Variants of a minibinder against a response regulator receiver

The target is a response regulator receiver from Gammaproteobacteria.

Target sequence: MEKSSAATPARHSAQSTWRTLLVYGILALIIYFGHQYLQTALGERALAAVPLEKLTLEEALSASRASDKPVLLDLAAIWCPSCRKLDQQVLSDPAVVEVIRNKYVFTRVEFESATGETVQQKYQVKGFPTLLVVDGNGNLIRQLPLSFEPQEFIRSL

Starting binder sequence: SEEEAQRRFIRPVVEALLRQQIRRYGQIMAGINQGPDDDDGEEGERRRRGKRELKRDLFLNMLPELILMALLAALL

Backbone model:
């Protein structure tokens, strides 16, 4: 009489491995969104510390027409580390602020906003941070070079 | 069924987040690469050094997120 072959046991380790991978996936998402939240919070603090009036684009264009000062348009993302560095090292520098207040109407436009998308398409902007000088009717005058040295930045204003 | 539901609902979200981060990286890189950097002078070298430092900081800042999201996509 031949004995029947023993059945192969079920793959218990596959289900345990899957639950372990699910836990690591949830942890990765928590770390991802936590990091995104932190970058946004740091960016908001840096922007709030910039001592320039933050007009919307439409407000800035209107003020530009009233004062004959061009608009300095800061196209940036709140979560972007290099945008935050520009805010902290250049746009918060007292000498830079004084020149900007005397020569320009300042506006900050979020790159990922609806207005930011319009600005990107209108001025053919590929990346951020980008600093643009526009007139009161929205015509591009020039793009400023990026600089993280306040005195070098003033020379480009 | 549980595995199939996760594949149908969670994996596309993870892949979308990964594509978003890659796009964001490219947009910041494009911003850093704007402007001239062709001079041999002291100002040109400062500009090139500043660009290299920003690229290093960007890479170190975003690489862990990209790795985590890619690993998550592979697990799902």
């Amino acid at each position: 009489m031949e004995k029947s072959s023993a059945a192969t046991p079920a793959r218990h380790s596959a289900q345990s491995t899957w639950r372990t991978l699910l836990v690591y996936g949830i942890l990765a998402l928590i770390i991802y969104f936590g990091h995104q939240y932190l970058q946004t919070a740091l960016g908001e603090r840096a922007l709030a510390a910039v001592p320039l009036e933050k007009l919307t684009l439409e407000e800035a264009l209107s003020a530009s027409r009233a004062s004959d000062k061009p608009v300095l348009l800061d196209l940036a993302a709140i979560w972007c580390p290099s945008c935050r560095k520009l805010d902290q090292q250049v746009l918060s520098d007292p000498a830079v602020v004084e020149v900007i207040r005397n020569k320009y109407v300042f506006t900050r436009v979020e790159f990922e906003s609806a207005t930011g998308e319009t600005v990107q398409q209108k001025y053919q902007v590929k990346g951020f941070p980008t600093l643009l000088v526009v007139d009161g009717n929205g015509n591009l005058i020039r793009q400023l070079p990026l600089s993280f040295e306040p005195q070098e930045f003033i020379r480009s204003l | 069924s549980e595995e199939e539901a996760q594949r149908r609902f969670i994996r596309p979200v993870v892949e979308a987040l990964l594509r978003q981060q890659i796009r964001r990286y490219g947009q910041i890189m494009a911003g850093i690469n704007q402007g001239p950097d062709d001079d041999d002078g002291e100002e040109g070298e400062r500009r090139r050094r500043g660009k290299r430092e920003l690229k290093r900081d960007l890479f170190l800042n975003m690489l862990p997120e990209l790795i985590l999201m890619a690993l998550l996509a592979a697990l799902l």

All structures and effects of edits described here come from computation, and none has been measured experimentally.

1. The first candidate changes the starting binder's arginine 47 to serine, leucine 54 to aspartate and leucine 72 to asparagine, all in the second helix, and predicted binding is weaker. Asp54 stays against target Phe148 and adds a salt bridge to target Lys85, while Asn72 keeps target Leu29 but loses Gly25. Position 47 contributes little contact in either form. Making two hydrophobic contacts polar probably costs more than the salt bridge returns. The start remains the working design.

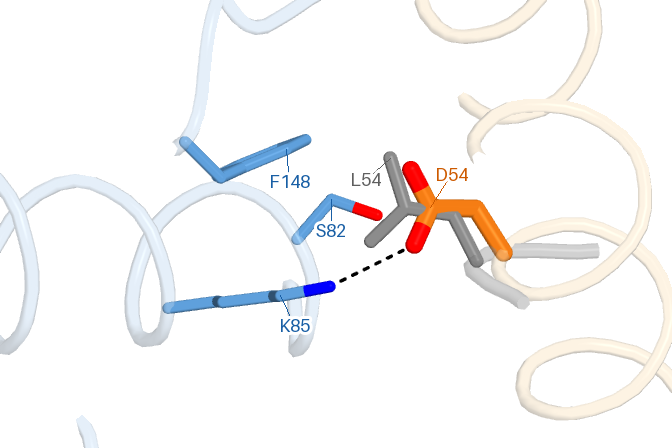
Leucine 54 to aspartate near target Ser82, Lys85 and Phe148, with the old side chain in gray, the new one in orange and target residues in blue. Throughout, dashed lines are the polar contacts of just the one model drawn; the discussion ignores those that don't recur across predictions.

2. Changing glycine 31 to tyrosine, leucine 68 to tryptophan and methionine 69 to phenylalanine gives a large predicted loss. In the working design, Gly31 of the first helix grazes target Gly127, Phe128, Pro129 and Leu146. Binder Leu68 and Met69 rest on the target helix bearing Leu29, Ile31 and Tyr32. The candidate cannot be placed reliably on the target, so crowding by the new rings is only an inference.

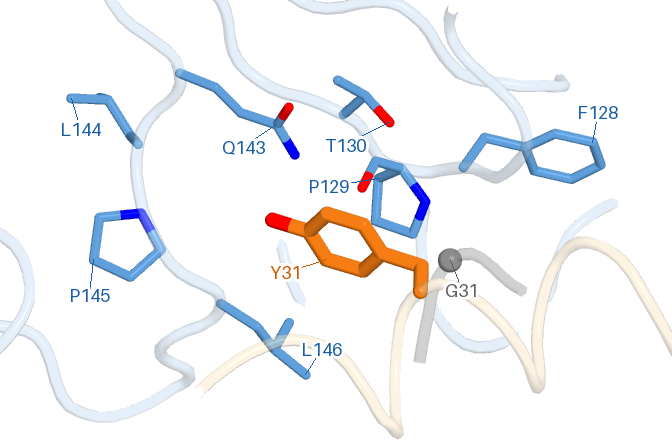
Glycine 31 to tyrosine, with target residues including Phe128, Pro129 and Leu146.

3. Leucine 76 to alanine leaves predicted binding about the same. Neither side chain at the binder's last position makes a lasting contact, which is consistent with this indifference. Binder Leu54 picks up target Ser82 without evident benefit, and the edit is not kept.

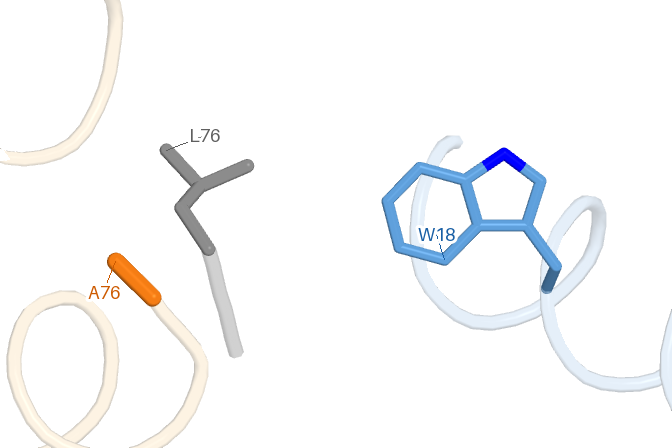
Leucine 76 to alanine, shown with target Trp18.

4. Arginine 24 to proline with glutamate 43 to isoleucine is predicted to destabilize the complex severely. Arg24, in the first helix, lies against target Trp79, hydrogen bonds to Gln36 and forms a salt bridge with Glu112. Binder Glu43 sits near the like charge of target Glu152. No dependable arrangement emerges for the candidate. Proline cannot supply arginine's polar contacts and tends to break helices, making it the likelier cause.

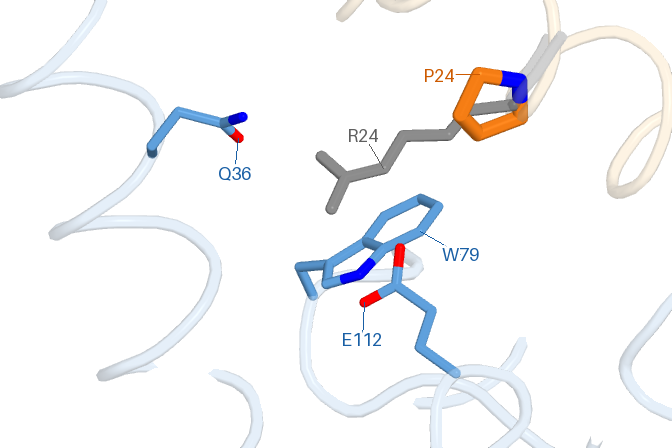
Arginine 24 to proline beside target Gln36, Trp79 and Glu112.

5. With arginine 24 to tyrosine and glutamine 27 to aspartate, predicted binding is much weaker. Gln27, one turn from Arg24, normally nestles against target Phe111 and Phe128 and shares a backbone hydrogen bond with the latter. The new geometry is uncertain, but the edits remove a positive charge near target Glu112 and add a negative one beside aromatic rings, either of which could be unfavorable.

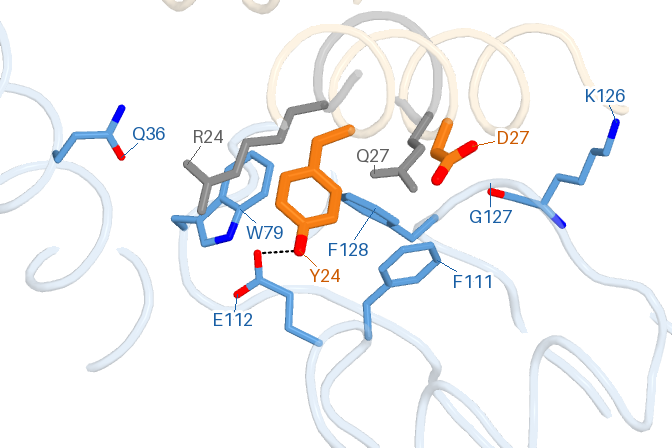
Arginine 24 to tyrosine and glutamine 27 to aspartate, with target residues including Trp79, Phe111, Glu112 and Phe128.

6. Glutamine 21 to tryptophan, in the first helix, has no appreciable predicted effect. Gln21 touches target Tyr32 and hydrogen bonds to it, whereas Trp21 finds no consistent partner. That interaction therefore appears dispensable, though the working design retains glutamine.

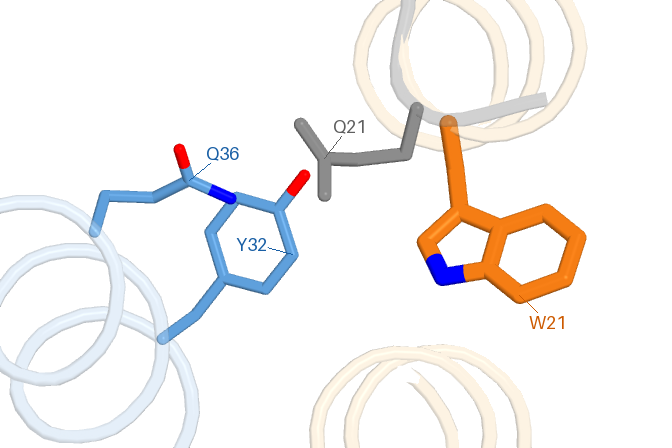
Glutamine 21 to tryptophan near target Tyr32 and Gln36.

7. Predicted binding is essentially unchanged by asparagine 61 to leucine, in the second helix. Leu61 gives up a hydrogen bond to target Gln39, stays on Pro81 and gains contact with His35. The added nonpolar contact may offset the lost bond. The edit is not carried forward.

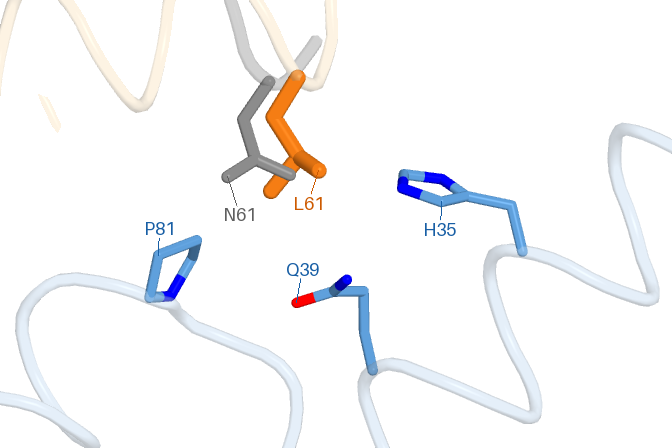
Asparagine 61 to leucine among target His35, Gln39 and Pro81.

8. Arginine 24 to leucine with glycine 31 to phenylalanine produces a large predicted loss. Leucine suits a helix but cannot reproduce arginine's bonds to target Gln36 and Glu112, and phenylalanine adds bulk where the binder passes close to target Phe128 and Pro129. The modelled complex is too uncertain to show which matters more.

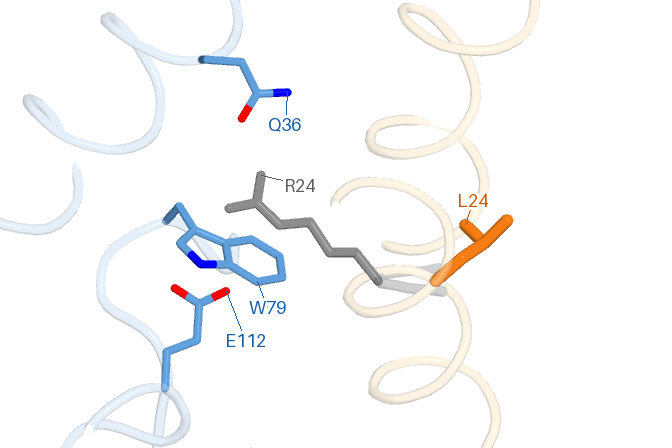
Arginine 24 to leucine, shown with target Gln36, Trp79 and Glu112.

9. This candidate combines glutamine 27 to phenylalanine, asparagine 61 to serine and glutamate 65 to histidine, and is predicted to destabilize the complex. Phe27 preserves the contacts with target Phe111 and Phe128, including the backbone bond. Ser61 exchanges target Gln39 and Pro81 for a backbone hydrogen bond with His35. His65 lies against target Tyr32 and His35 but lacks glutamate's hydrogen bonds to His35 and Gln36. The lost contacts point to the second helix, although no edit is isolated.

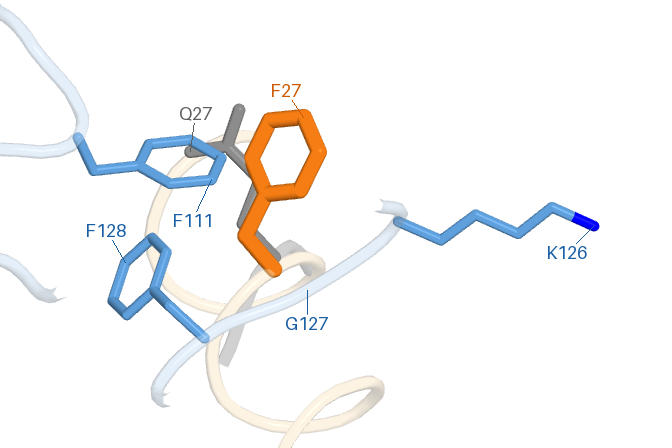
Glutamine 27 to phenylalanine beside target Phe111, Lys126, Gly127 and Phe128.

10. After isoleucine 28 to tyrosine and glycine 31 to phenylalanine, predicted binding is far weaker. Ile28 of the first helix ordinarily fits against target Trp79, Cys80 and Phe128, and the candidate has no well-defined placement. Every aromatic residue tried at binder position 31 accompanies such a result, which suggests limited room there, though each comes with other edits.

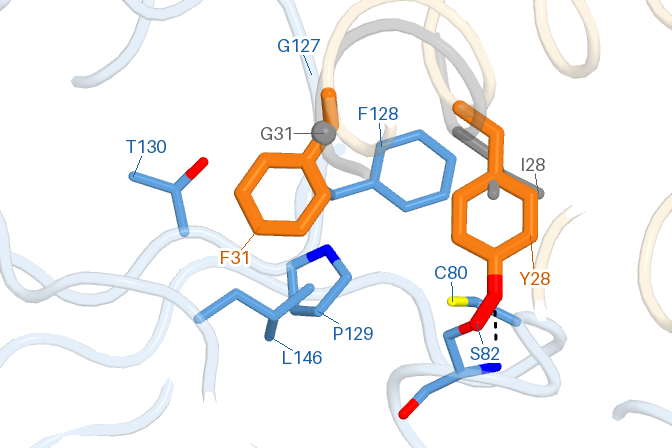
Isoleucine 28 to tyrosine and glycine 31 to phenylalanine, with target residues including Cys80, Phe128, Pro129 and Leu146.

11. Methionine 69 to isoleucine yields a predicted gain. Met69 reaches target Leu29 and Tyr32, while the shorter, branched Ile69 touches only Tyr32. Polar contacts also shift: binder Gln20 bonds to target Gln36 in place of binder Arg24 and Glu65, and binder Arg23 takes over the salt bridge to target Glu112 from Arg24. A less flexible side chain may seat the helix better, but the contacts do not clearly explain the gain. This candidate becomes the working design.

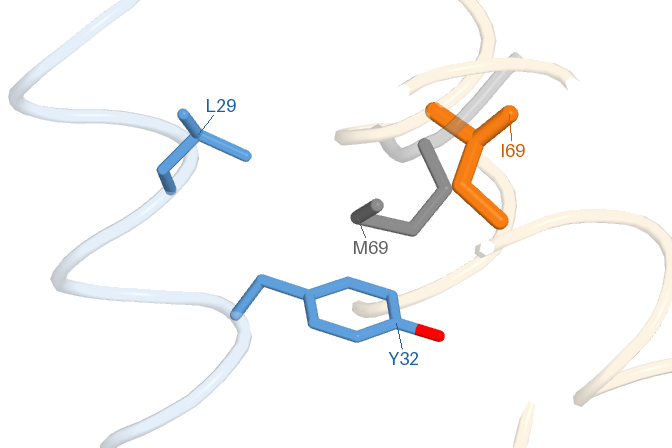
Methionine 69 to isoleucine next to target Leu29 and Tyr32.

12. Leucine 17 to alanine weakens predicted binding relative to the new working design. Leu17, in the first helix, covers target Tyr32 and Phe33, whereas alanine scarcely reaches Tyr32. Binder Gln20 also loses its hydrogen bonds to target Tyr32 and Gln36, and the salt bridge to target Glu112 returns from binder Arg23 to Arg24. This aromatic patch seems to need more hydrophobic surface than a methyl group offers.

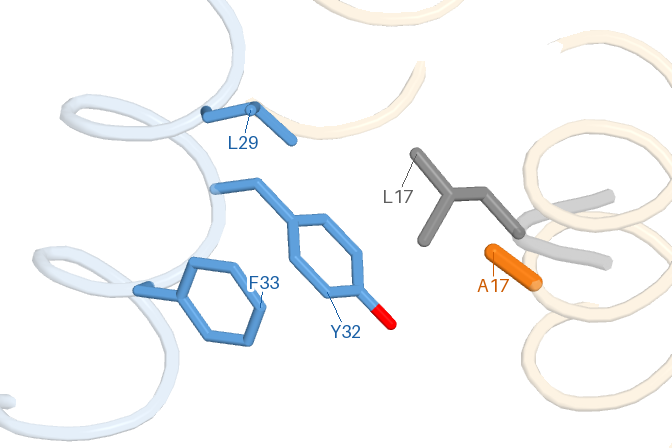
Leucine 17 to alanine near target Leu29, Tyr32 and Phe33.

13. Asparagine 61 to histidine brings a predicted loss. The ring touches target Gln39, Trp79 and Pro81, and a backbone hydrogen bond forms with target His35, but the bond to Gln39 disappears. Binder Gln20 again loses its hydrogen bonds, and binder Glu3 leaves target Trp18, while Arg24 regains its salt bridge. Since leucine gives up the Gln39 bond without penalty in candidate 7, the cost may lie in accommodating the ring.

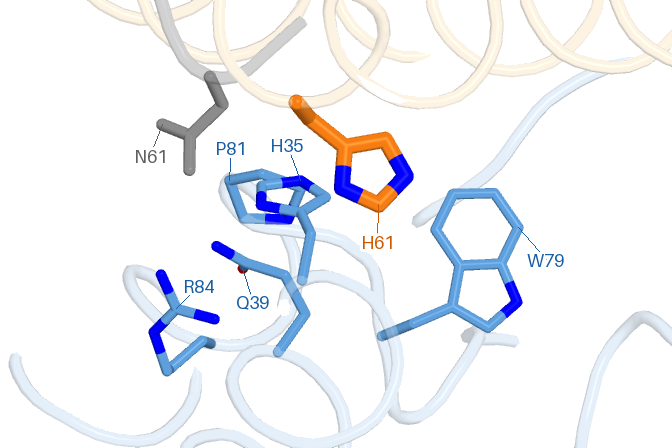
Asparagine 61 to histidine among target His35, Gln39, Trp79, Pro81 and Arg84.

14. Isoleucine 28 to alanine with glycine 35 to isoleucine is predicted to stabilize the complex greatly. Ala28 keeps target Phe128 but releases Trp79 and Cys80. In the loop between the binder's helices, where Gly35 has no regular partner, Ile35 reaches target Leu146 and Phe148. Binder Arg46 gains a salt bridge to target Glu149, binder Arg24 replaces Arg23 at target Glu112, and binder Gln20 loses its hydrogen bonds. Covering the hydrophobic patch plausibly helps, as might a closer fit at position 28, and the two cannot be separated. Both edits enter the working design.

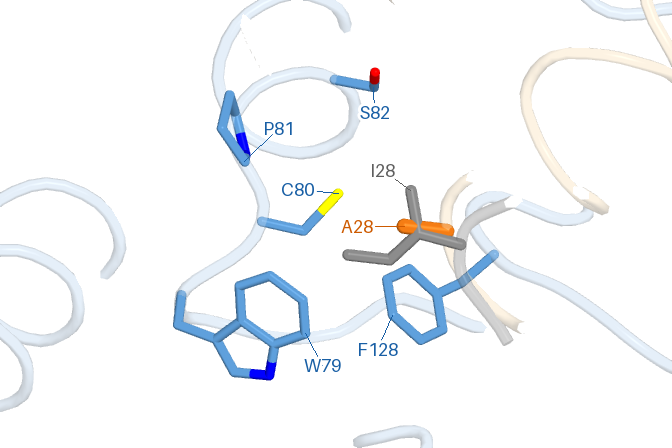
Isoleucine 28 to alanine, with target residues including Trp79, Cys80 and Phe128.

15. With glycine 50 to glutamate, glutamate 65 to alanine and leucine 68 to alanine, all in the second helix, predicted binding is stronger. Glu50 makes a new contact with target Phe148. Ala65 retains target Tyr32 but not His35, and Ala68 still meets target Ala28, Ile31 and Tyr32. Binder Gln20 gains a hydrogen bond to that tyrosine, and binder Gln21 settles against it. Small side chains may let the helices fit more snugly, and replacing glycine may steady the binder's helix, but the individual contributions are unknown. All three edits are kept.

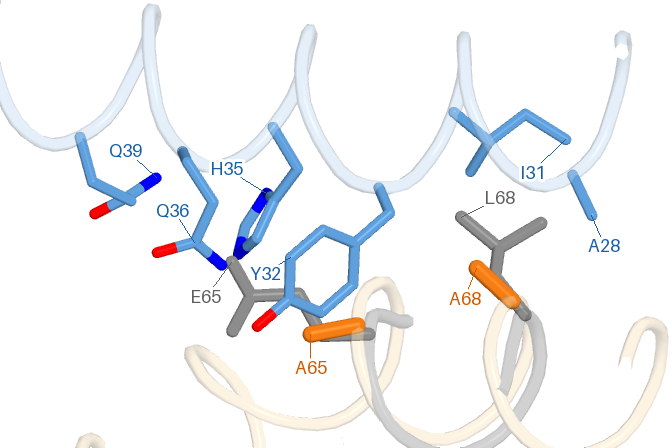
Leucine 68 to alanine and glutamate 65 to alanine, with target residues including Ala28, Ile31, Tyr32 and His35.

16. Aspartate 57 to tyrosine, in the second helix, is predicted to be neutral. Asp57 only brushes target Pro81, whereas Tyr57 rests on it and hydrogen bonds to target Arg84. Binder Leu58 and Asn61 also gain contacts with these two residues, respectively. Why the additions bring no advantage is unclear, and the working design keeps aspartate.

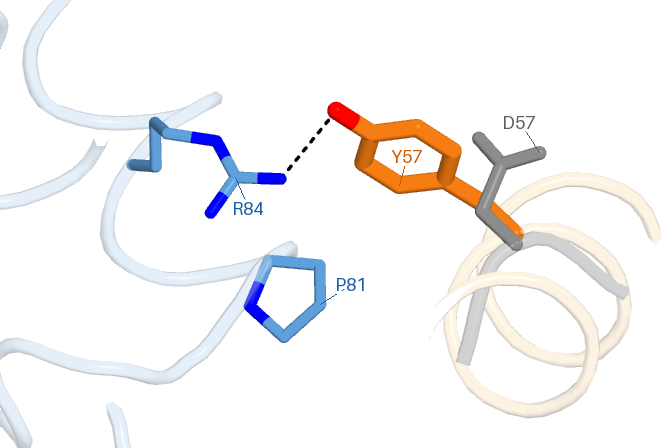
Aspartate 57 to tyrosine beside target Pro81 and Arg84.

17. Glutamate 43 to alanine makes little difference to predicted binding. Glu43, early in the second helix, lies near target Glu152 but also forms a salt bridge with target Arg155. Alanine engages neither, so removing a repulsion and an attraction together may cancel out. The edit is not adopted.

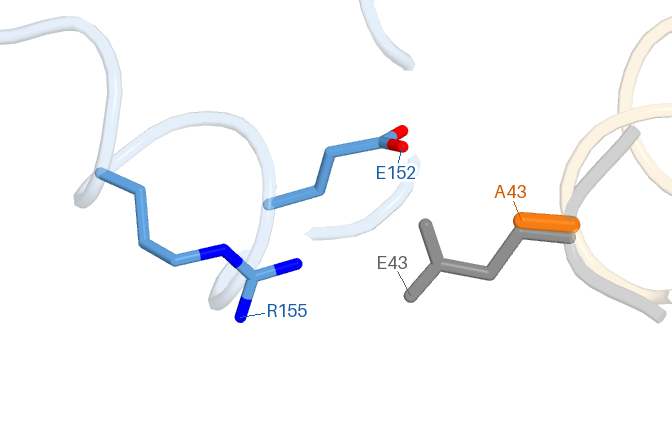
Glutamate 43 to alanine near target Glu152 and Arg155.

18. Arginine 24 to lysine, isoleucine 32 to arginine and arginine 46 to lysine together give a predicted loss. Lys24 remains against target Trp79 but lacks the bonds to Gln36 and Glu112. Position 32 only skims the target before and after, and the salt bridge from position 46 moves from target Glu152 to Glu149. Arginine's longer reach and branched hydrogen-bonding group at position 24 may matter beyond its charge, although the other edits could contribute. The working design stands.

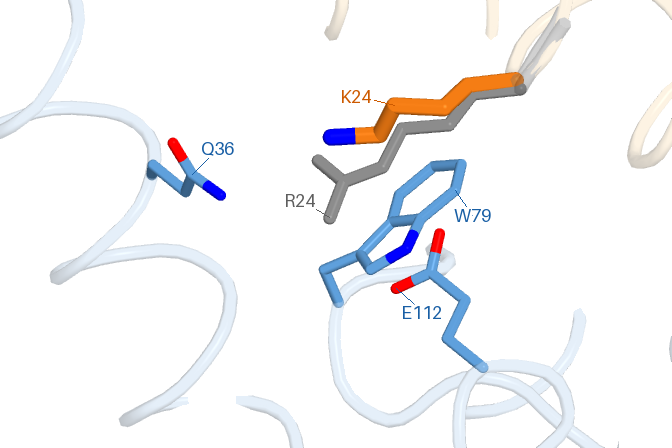
Arginine 24 to lysine beside target Gln36, Trp79 and Glu112.

Candidate 15 ranks highest in the series, with predicted binding far stronger than that of the start. It carries Ile69 from candidate 11, Ala28 and Ile35 from candidate 14, and its own Glu50, Ala65 and Ala68.

Final binder sequence: SEEEAQRRFIRPVVEALLRQQIRRYGQAMAGINQIPDDDDGEEGERRRREKRELKRDLFLNMLPALIAIALLAALL

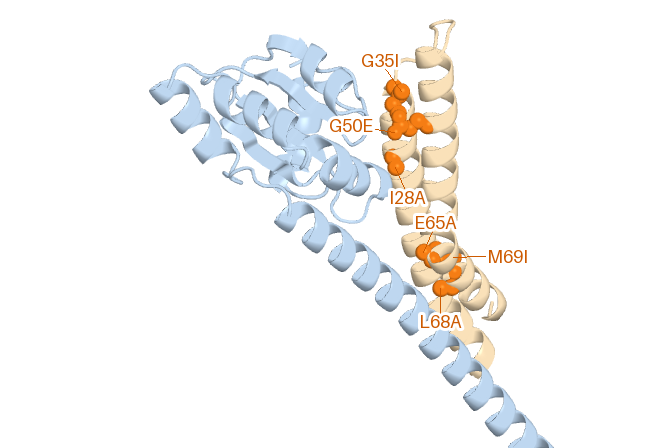
The whole final complex, with the target in pale blue, the binder in pale orange and side chains that differ from the start as orange spheres.

The predictions favor a binder that covers this target's aromatic patches with mostly aliphatic side chains. Along the target helix around Tyr32, they favor leucine over alanine at binder position 17 and isoleucine over methionine at 69, each supported by a single edit. Combined edits suggest small residues at 65 and 68 and leucine at 72. Around target Leu146 and Phe148, the favored arrangement has hydrophobic side chains at binder positions 35 and 54, with Glu50 alongside.

Between these patches, the predictions favor arginine at binder position 24, facing target Gln36, Trp79 and Glu112, and small residues at 28 and 31 beside target Phe128, again on the evidence of combined edits. Binder Gln27 supplies a backbone bond to that phenylalanine, and binder Gln34, never varied, hydrogen bonds to target Pro129, Thr130 and Gln143. Binder position 61 accepts asparagine or leucine, while histidine is disfavored. The choices to avoid are those that accompany predicted losses: replacing Arg24, trimming Leu17, making positions 54 and 72 polar, and placing aromatic rings at 28, 31, 68 or 69.